Target, a bacterial DUF2442 domain-containing protein: MNPRVKFVNPTNNYQLMLEFTNGEWGVYDCKHLLNDGAYQAWRDIDYFRQVTVADGTLKWPQQQTINPDTLYLDSHKQ

Starting nanobody: QVQLQESGGGVVGPGGSLRLACAFSGRIDSRYFMAWFRQTPGEERDFVAAIRWSSGTASYGDFVEGRFTITRDNAKNTVNLQMNFLKPEDTADYYCAAFLRRPSGNAENYWGQGTQVTVSS

Here is the predicted structure of the unmutated complex.
């Protein structure tokens, strides 16, 4: 099972600093998702920044989420 | 509470180098990440580099392309950004930041005042 996110710090440029349960950390860049209809609410940056950690991944108030395995595998980790 | 002060900005020709420093006061420990961001007029702050204080591991923005290095100095309470092979598009205000992890999964964010880097053609 891939590590799950346990900490998120959103930035003002659609980037997320993340820490995972195994102690790895990194940056996930969400800019590529801005043109996806499922994430159009993110075009309001103040809405984007309302992200929280929930259920081993990230959730936004309107129930947008990122697949937890995709989140781990696609983050630029250290 | 953490207070941050950047230094080392200035004017340099293309291909040149600069070393930015961020001195901080207050208690920095394993809960902290230290970071550099940059901002051009009319744009949001863009991620340059971050370092986990406890391990010294670092992450960089895509535009860095191996040209910048973030380092920490525990003895001096500083975090540094070595910038090499500077390009005109690197012209910006550079901000030091400290991010305190909270158990809630949120961060408490502290920012410096910024230092201007200008790469003239």
């Amino acid at each position: 099972m891939n590590p799950r996110v346990k900490f998120v710090n959103p930035t003002n440029n659609y980037q997320l600093m993340l820490e995972f349960t195994n102690g790895e950390w990194g940056v996930y860049d969400c800019k590529h998702l801005l043109n996806d209809g499922a994430y159009q609410a993110w075009r309001d940056i103040d809405y984007f920044r309302q992200v929280t950690v929930a259920d081993g991944t990230l959730k936004w108030p309107q129930q947008q989420t990122i697949n937890p395995d995709t989140l781990y595998l696609d983050s630029h980790k250290q | 509470q953490v207070q941050l002060q950047e230094s080392g900005g200035g004017v340099v020709g293309p291909g040149g180098s600069l070393r930015l420093a961020c001195a901080f006061s207050g208690r920095i420990d394993s809960r902290y990440f230290m970071a550099w961001f940059r901002q051009t007029p009319g744009e949001e702050r863009d991620f340059v580099a971050a370092i986990r204080w406890s391990s010294g591991t670092a992450s960089y923005g895509d535009f860095v392309e191996g040209r910048f290095t973030i380092t920490r100095d525990n003895a001096k309470n500083t975090v540094n950004l070595q910038m090499n092979f500077l390009k005109p598009e690197d012209t910006a205000d550079y901000y030091c930041a400290a991010f305190l992890r909270r158990p809630s999964g949120n961060a408490e964010n502290y920012w410096g005042q910024g230092t201007q880097v200008t790469v003239s053609s």

The site is a face of the target's strands that presents Phe7, Met17, Trp25 and Val27 around the acidic Glu19. The nanobody meets it with its three CDR loops and part of its framework. Residues are numbered sequentially along each chain, without antibody conventions. All structures and binding effects here are computed and would need experiments to confirm them. The baseline is the best design so far.

## Position 51

Q: Binder Ile51, in CDR2, only grazes target Trp25. Would I51M be a step backward?

A: No, it is a predicted step forward and becomes the baseline. The more flexible Met51 also just grazes Trp25, so contacts do not explain the gain.

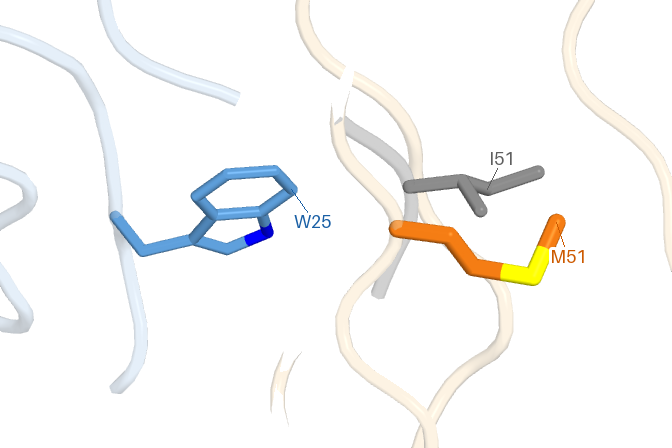
I51M beside target Trp25, with the old side chain gray, the new one orange and target residues blue. Each close-up shows one of several predicted models, with close polar atoms joined by dashes; the description keeps to bonds found in a majority of the models.

## Positions 52, 57 and 99

Q: Binder Arg52 forms a salt bridge with target Glu19, hydrogen-bonds to the Gly23 backbone and lies against Trp25. Binder Thr57 hydrogen-bonds to Trp25, and Phe99 touches target Asn9 and Met17. How does R52F with T57S and F99Y stack up against the baseline?

A: Far behind in predicted binding, with no reliable pose. Losing the salt bridge is a plausible cause, but the substitutions cannot be separated here.

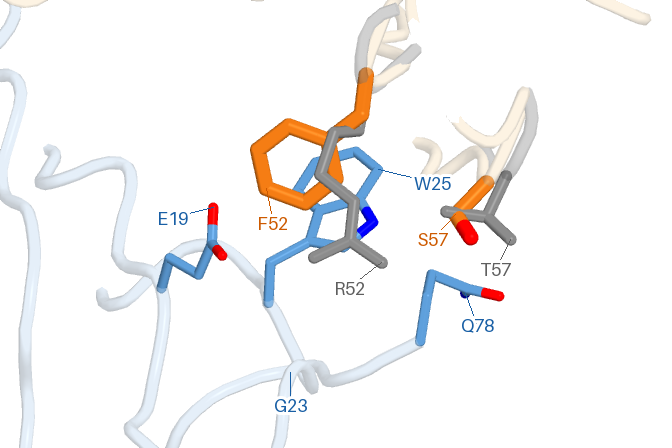
R52F and T57S, overlaid on the baseline pose, near target Glu19, Gly23 and Trp25.

## Positions 33, 101 and 103

Q: Binder Phe33, in CDR1, rests on target Met17 and Trp25. In CDR3, Arg101 pairs with target Glu19 and touches Phe7, while Pro103 touches target Phe7 and Val53, sharing a backbone hydrogen bond with the latter. Do F33Y, R101H and P103F together cost us binding?

A: Yes, a large loss is predicted, and the placement is uncertain. Any of the three could be responsible.

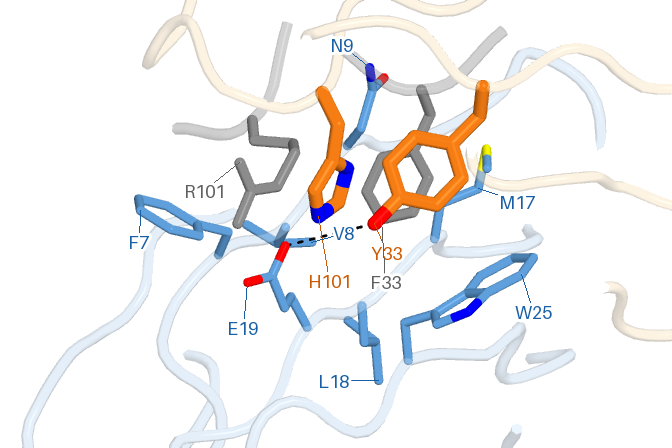
F33Y and R101H near target Phe7, Met17, Glu19 and Trp25.

## Position 57

Q: Binder Thr57 hydrogen-bonds to target Trp25. Might T57S alone be expected to bind more poorly?

A: No, predicted binding is similar, and the baseline stays. Serine keeps the hydrogen bond, suggesting that threonine's methyl group adds little.

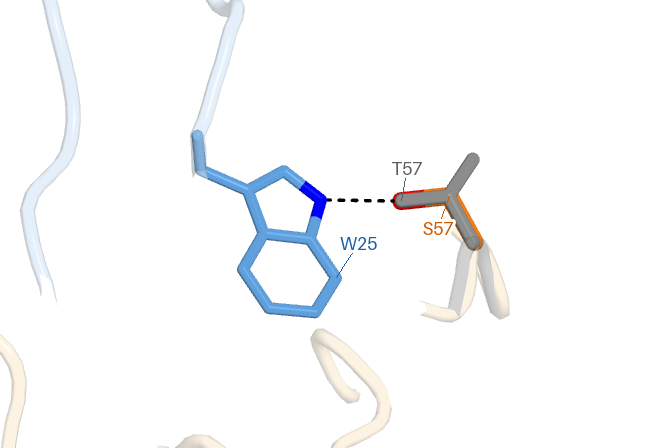
T57S beside target Trp25.

## Positions 57, 58 and 102

Q: Alongside Thr57's bond to target Trp25, binder Ala58 and Arg102 make backbone hydrogen bonds to target Gln78 and Val8, respectively. Does combining T57S, A58E and R102L tighten binding?

A: Yes, tighter binding is predicted, and all three carry forward. Ser57 keeps its bond, Glu58 brushes Trp25 and Gln78, and Leu102 has no lasting contact. Elsewhere, binder Phe33 reaches target Phe7, and binder Glu44 touches target Ile45 and pairs with Arg49. Since T57S alone is neutral, the gain probably involves one or both of the others.

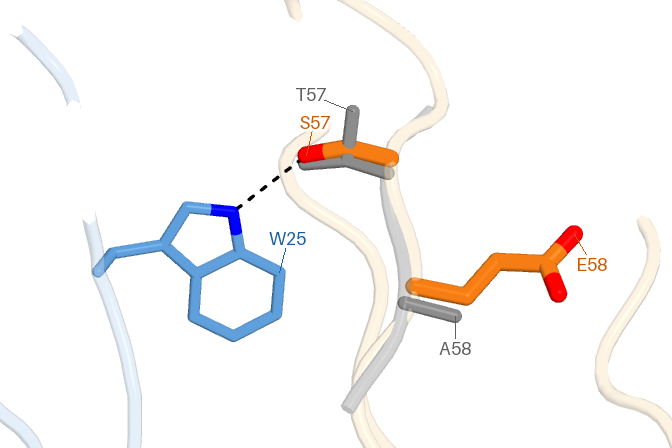
T57S and A58E near target Trp25.

## Positions 52, 58 and 102

Q: Binder Arg52 engages target Glu19, Gly23 and Trp25, while Glu58 and Leu102 contact little. Would R52S, with the reversions E58A and L102R, be a step backward?

A: Yes, predicted binding worsens greatly. Ser52 keeps only the Trp25 contact, Arg102 regains its bond to target Val8, and binder Glu44 loses its new partners. The missing salt bridge is the likeliest cause, though the reversions may contribute.

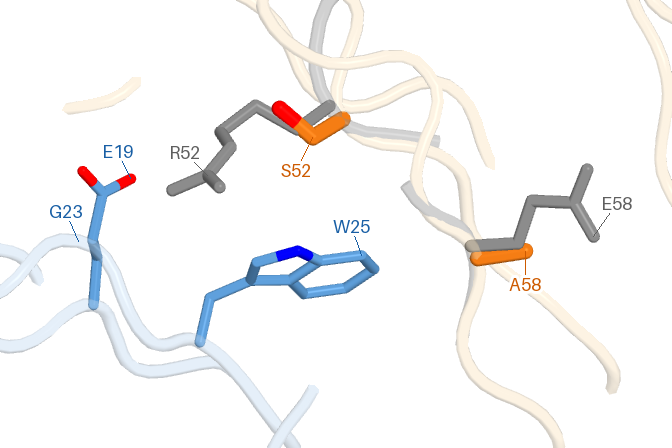
R52S and E58A near target Glu19, Gly23 and Trp25.

## Position 57

Q: Binder Ser57 hydrogen-bonds to target Trp25. How does S57D stack up against the baseline?

A: Ahead in predicted binding, so it becomes the baseline. Asp57 keeps the bond and also presses against target Trp25 and Gln78. Binder Glu58 gains a backbone bond to Gln78, while Glu44 trades target Ile45 and Arg49 for Asn12. The larger carboxylate may fill this spot better while serving as a strong hydrogen-bond acceptor.

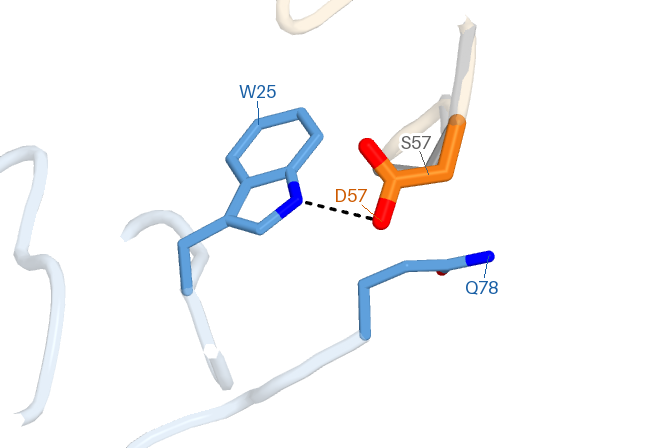
S57D beside target Trp25 and Gln78.

## Position 52

Q: Binder Arg52 bonds to target Glu19 and Gly23 and lies along Trp25. Does R52M cost us binding?

A: Yes, the predicted loss is large, and no dependable pose emerges. Methionine is long and flexible but lacks arginine's charge and hydrogen-bond donors, so reach alone seems insufficient.

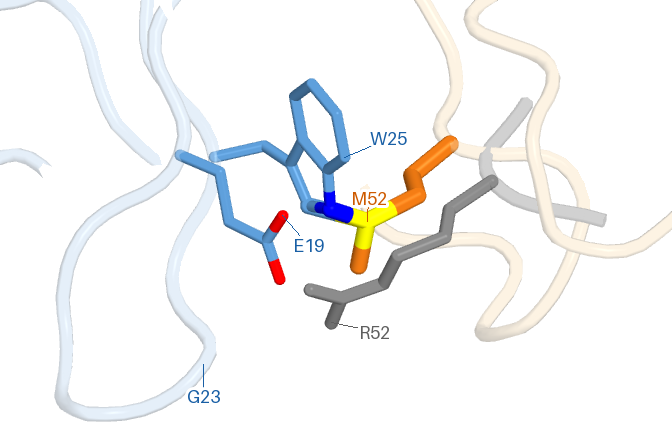
R52M near target Glu19, Gly23 and Trp25.

## Position 106

Q: Binder Asn106, in CDR3, hydrogen-bonds to the backbone of target Val51. Might N106T bind more poorly?

A: No, binding should be similar by prediction, and Asn106 stays. Thr106 loses the bond and only skims target Phe7, Val8 and Val51, so that bond appears dispensable.

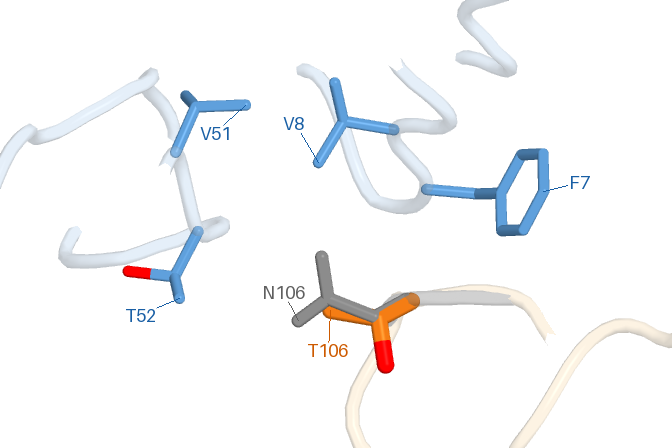
N106T near target Phe7, Val8 and Val51.

## Position 33

Q: Binder Phe33 nestles against target Phe7, Met17 and Trp25. Does F33I bind more tightly than the baseline?

A: No, far less tightly in the prediction, with no settled pose. Isoleucine is hydrophobic too, but its smaller, branched shape probably cannot span these three partners.

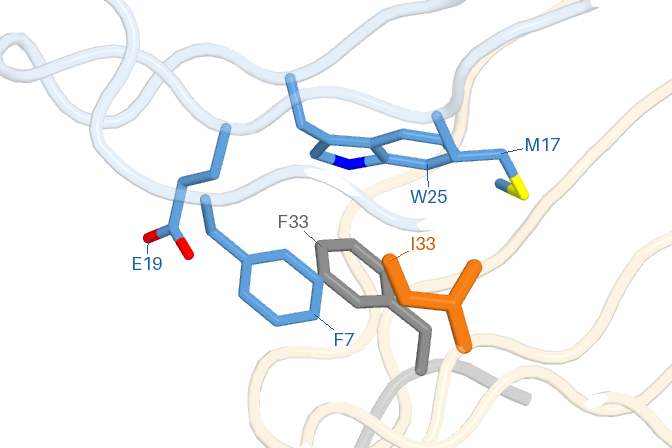
F33I near target Phe7, Met17 and Trp25.

## Positions 59, 106 and 107

Q: Binder Ser59 touches target Trp25, Asn106 bonds to target Val51, and Ala107 sits against target Phe7 and Asn9. Would S59D with N106R and A107T be a step backward?

A: Yes, a large predicted one, leaving the binder's position unclear. All three side chains grow and two gain charge, so crowding or buried charge may be at fault, but none is tested alone.

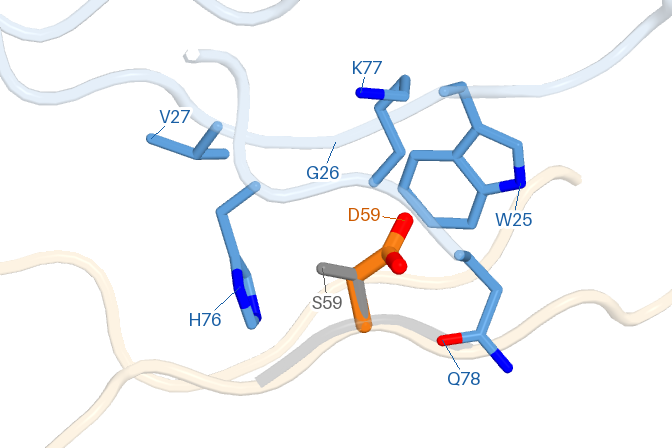
S59D, overlaid on the baseline pose, near target Trp25, Val27 and Gln78.

## Position 101

Q: Binder Arg101 lies against target Phe7 and forms a salt bridge with Glu19. How does R101K stack up against the baseline?

A: Far behind in predicted binding, without a trustworthy pose. Lysine keeps the charge, so arginine's flat guanidinium group, which can stack and donate several hydrogen bonds, probably matters too.

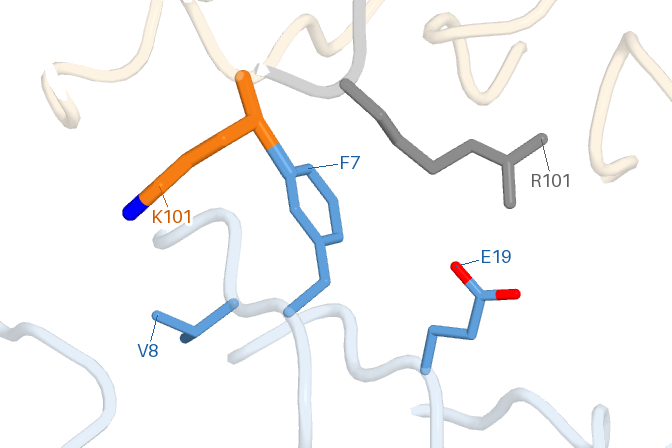
R101K near target Phe7 and Glu19.

## Position 99

Q: Binder Phe99, in CDR3, rests on target Met17. Does F99W cost us binding?

A: Yes, some predicted binding is lost. Trp99 touches target Asn9 and Met17, and binder Phe47 also reaches Met17, but binder Phe33 loses target Phe7 and Met17. The bigger ring may displace a more useful neighbor.

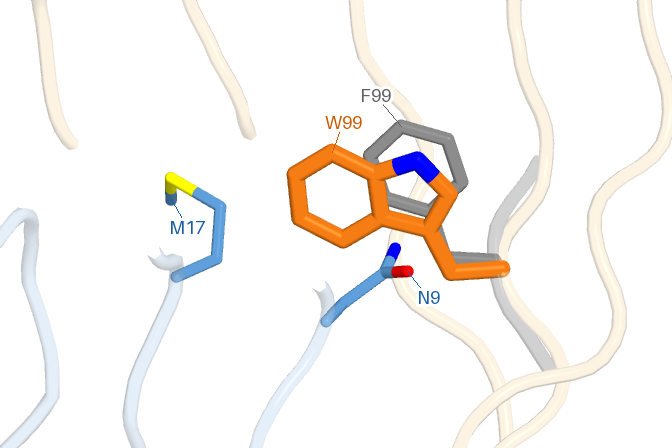
F99W near target Asn9 and Met17.

## Position 52

Q: Besides bonding to target Glu19 and Gly23, binder Arg52 leans on Trp25. Might R52W bind more poorly?

A: Yes, much poorer binding is expected, and no convincing pose forms. Tryptophan offers a flat surface and one donor, but cannot replace the salt bridge, which likely explains the drop.

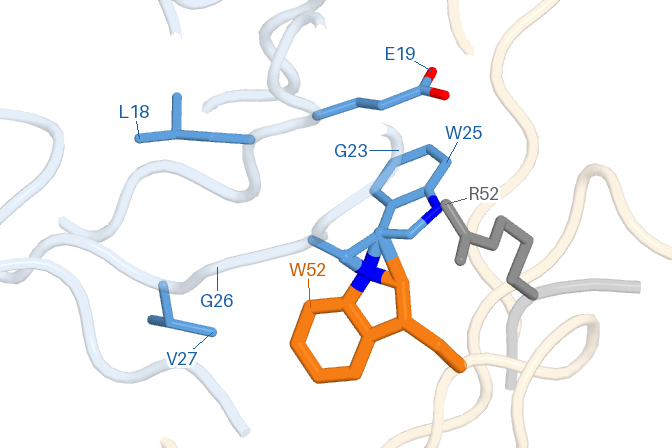
R52W near target Glu19, Gly23 and Trp25.

## Position 52

Q: Binder Arg52 contacts target Glu19, Gly23 and Trp25. Does R52F, now on its own, bind more tightly than the baseline?

A: No, predicted binding is far weaker and the pose unresolved. A nonpolar ring presumably leaves Glu19 and the Gly23 backbone unsatisfied. This substitution could by itself account for the earlier triple variant containing it.

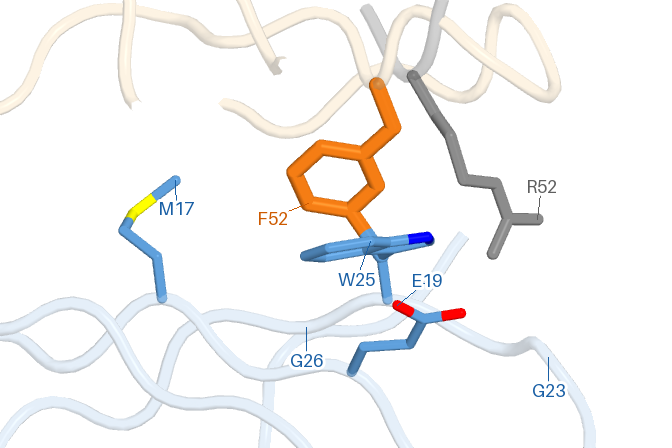
R52F near target Glu19, Gly23 and Trp25.

## Position 101

Q: Binder Arg101 meets target Phe7 and Glu19. Would R101F be a step backward?

A: Yes, predicted binding worsens sharply. The pose shifts, and Phe101 touches target Phe7, Asn9, Met17, Leu18 and Glu19. The salt bridge disappears, as do hydrogen bonds from binder Asp57 to target Trp25 and from binder Gly105 to target Val8. Broader packing apparently cannot repay those losses.

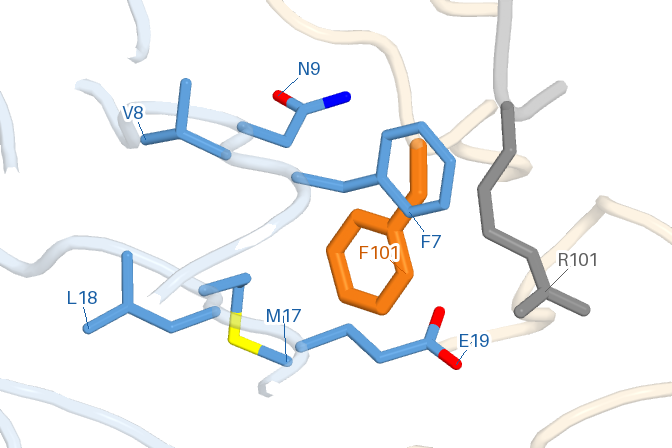
R101F near target Phe7, Asn9, Met17 and Glu19.

## Position 101

Q: Binder Arg101 pairs with target Glu19 beside Phe7. How does R101H alone stack up against the baseline?

A: Far behind in the prediction. His101 makes only glancing contact with target Phe7, Asn9, Met17 and Glu19, and binder Asp57 and Asn106 lose their hydrogen bonds. Histidine is shorter and mostly neutral, probably making it a poor partner for Glu19.

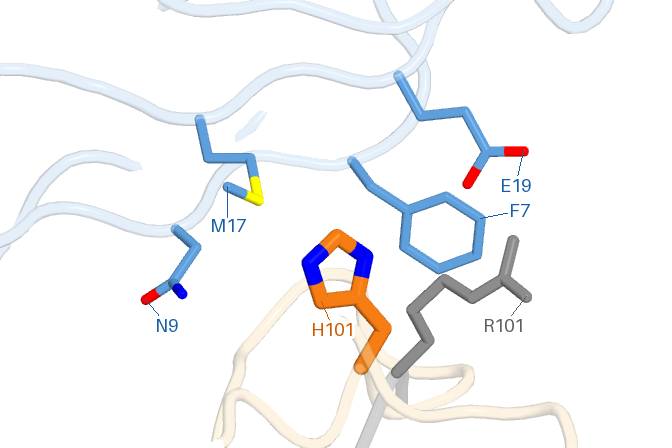
R101H near target Phe7, Asn9, Met17 and Glu19.

## Positions 50, 51 and 57

Q: Binder Ala50 sits against target Trp25, Met51 grazes it, and Asp57 hydrogen-bonds to it while touching target Gln78. Do A50W, M51I and D57F together cost us binding?

A: Yes, the predicted cost is heavy, with no credible pose. Two large rings may crowd Trp25, and phenylalanine cannot keep the hydrogen bond, though no single culprit is established.

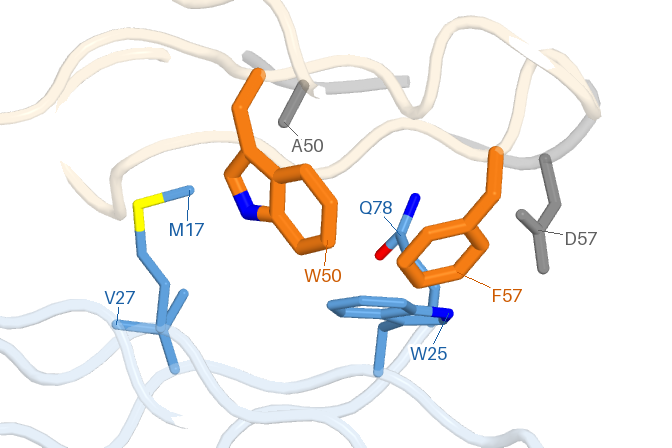
A50W and D57F near target Met17, Trp25, Val27 and Gln78.

## Position 33

Q: Binder Phe33 spans target Phe7, Met17 and Trp25. Might F33L bind more poorly?

A: Yes, far poorer binding is expected, and the placement is doubtful. Leucine fares like isoleucine, suggesting that this patch needs a broad aromatic face.

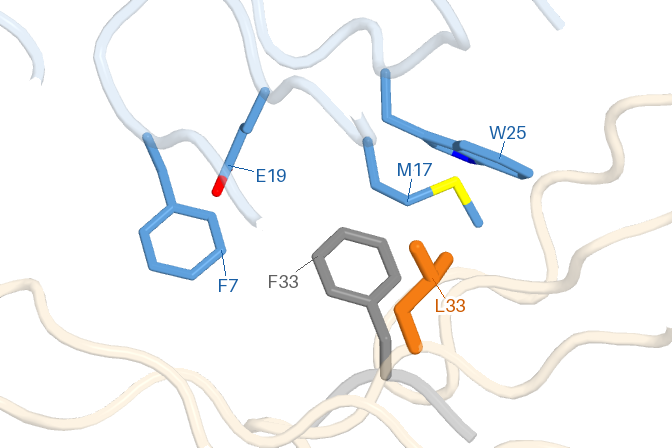
F33L near target Phe7, Met17 and Trp25.

## The resulting design

The best design carries I51M, T57D, A58E and R102L. It has a confidently modelled interface and is predicted to bind far better than the starting nanobody.

Its sequence: QVQLQESGGGVVGPGGSLRLACAFSGRIDSRYFMAWFRQTPGEERDFVAAMRWSSGDESYGDFVEGRFTITRDNAKNTVNLQMNFLKPEDTADYYCAAFLRLPSGNAENYWGQGTQVTVSS

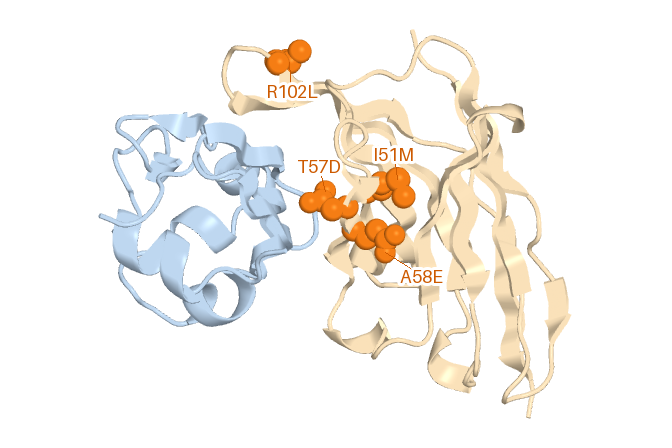
The final complex, with the target pale blue, the binder pale orange and side chains that differ from the start as orange spheres.

The predictions favor arginines at binder positions 52 and 101, both paired with target Glu19 and each lying against an aromatic ring, Trp25 and Phe7 respectively. Every replacement tried at either position fares much worse, even lysine at 101. They also favor phenylalanine at binder 33, covering target Phe7, Met17 and Trp25, and phenylalanine over tryptophan at neighboring 99.

Around target Trp25, they favor a small hydrogen-bonding residue at binder 57, with aspartate the best tried. Met51 and the Glu58 and Leu102 pair accompany predicted gains despite little side-chain contact, while position 106 tolerates threonine. The predictions argue against replacing either arginine, putting an aliphatic residue at 33 and, less certainly, enlarging the small binder residues at 50, 59 and 107.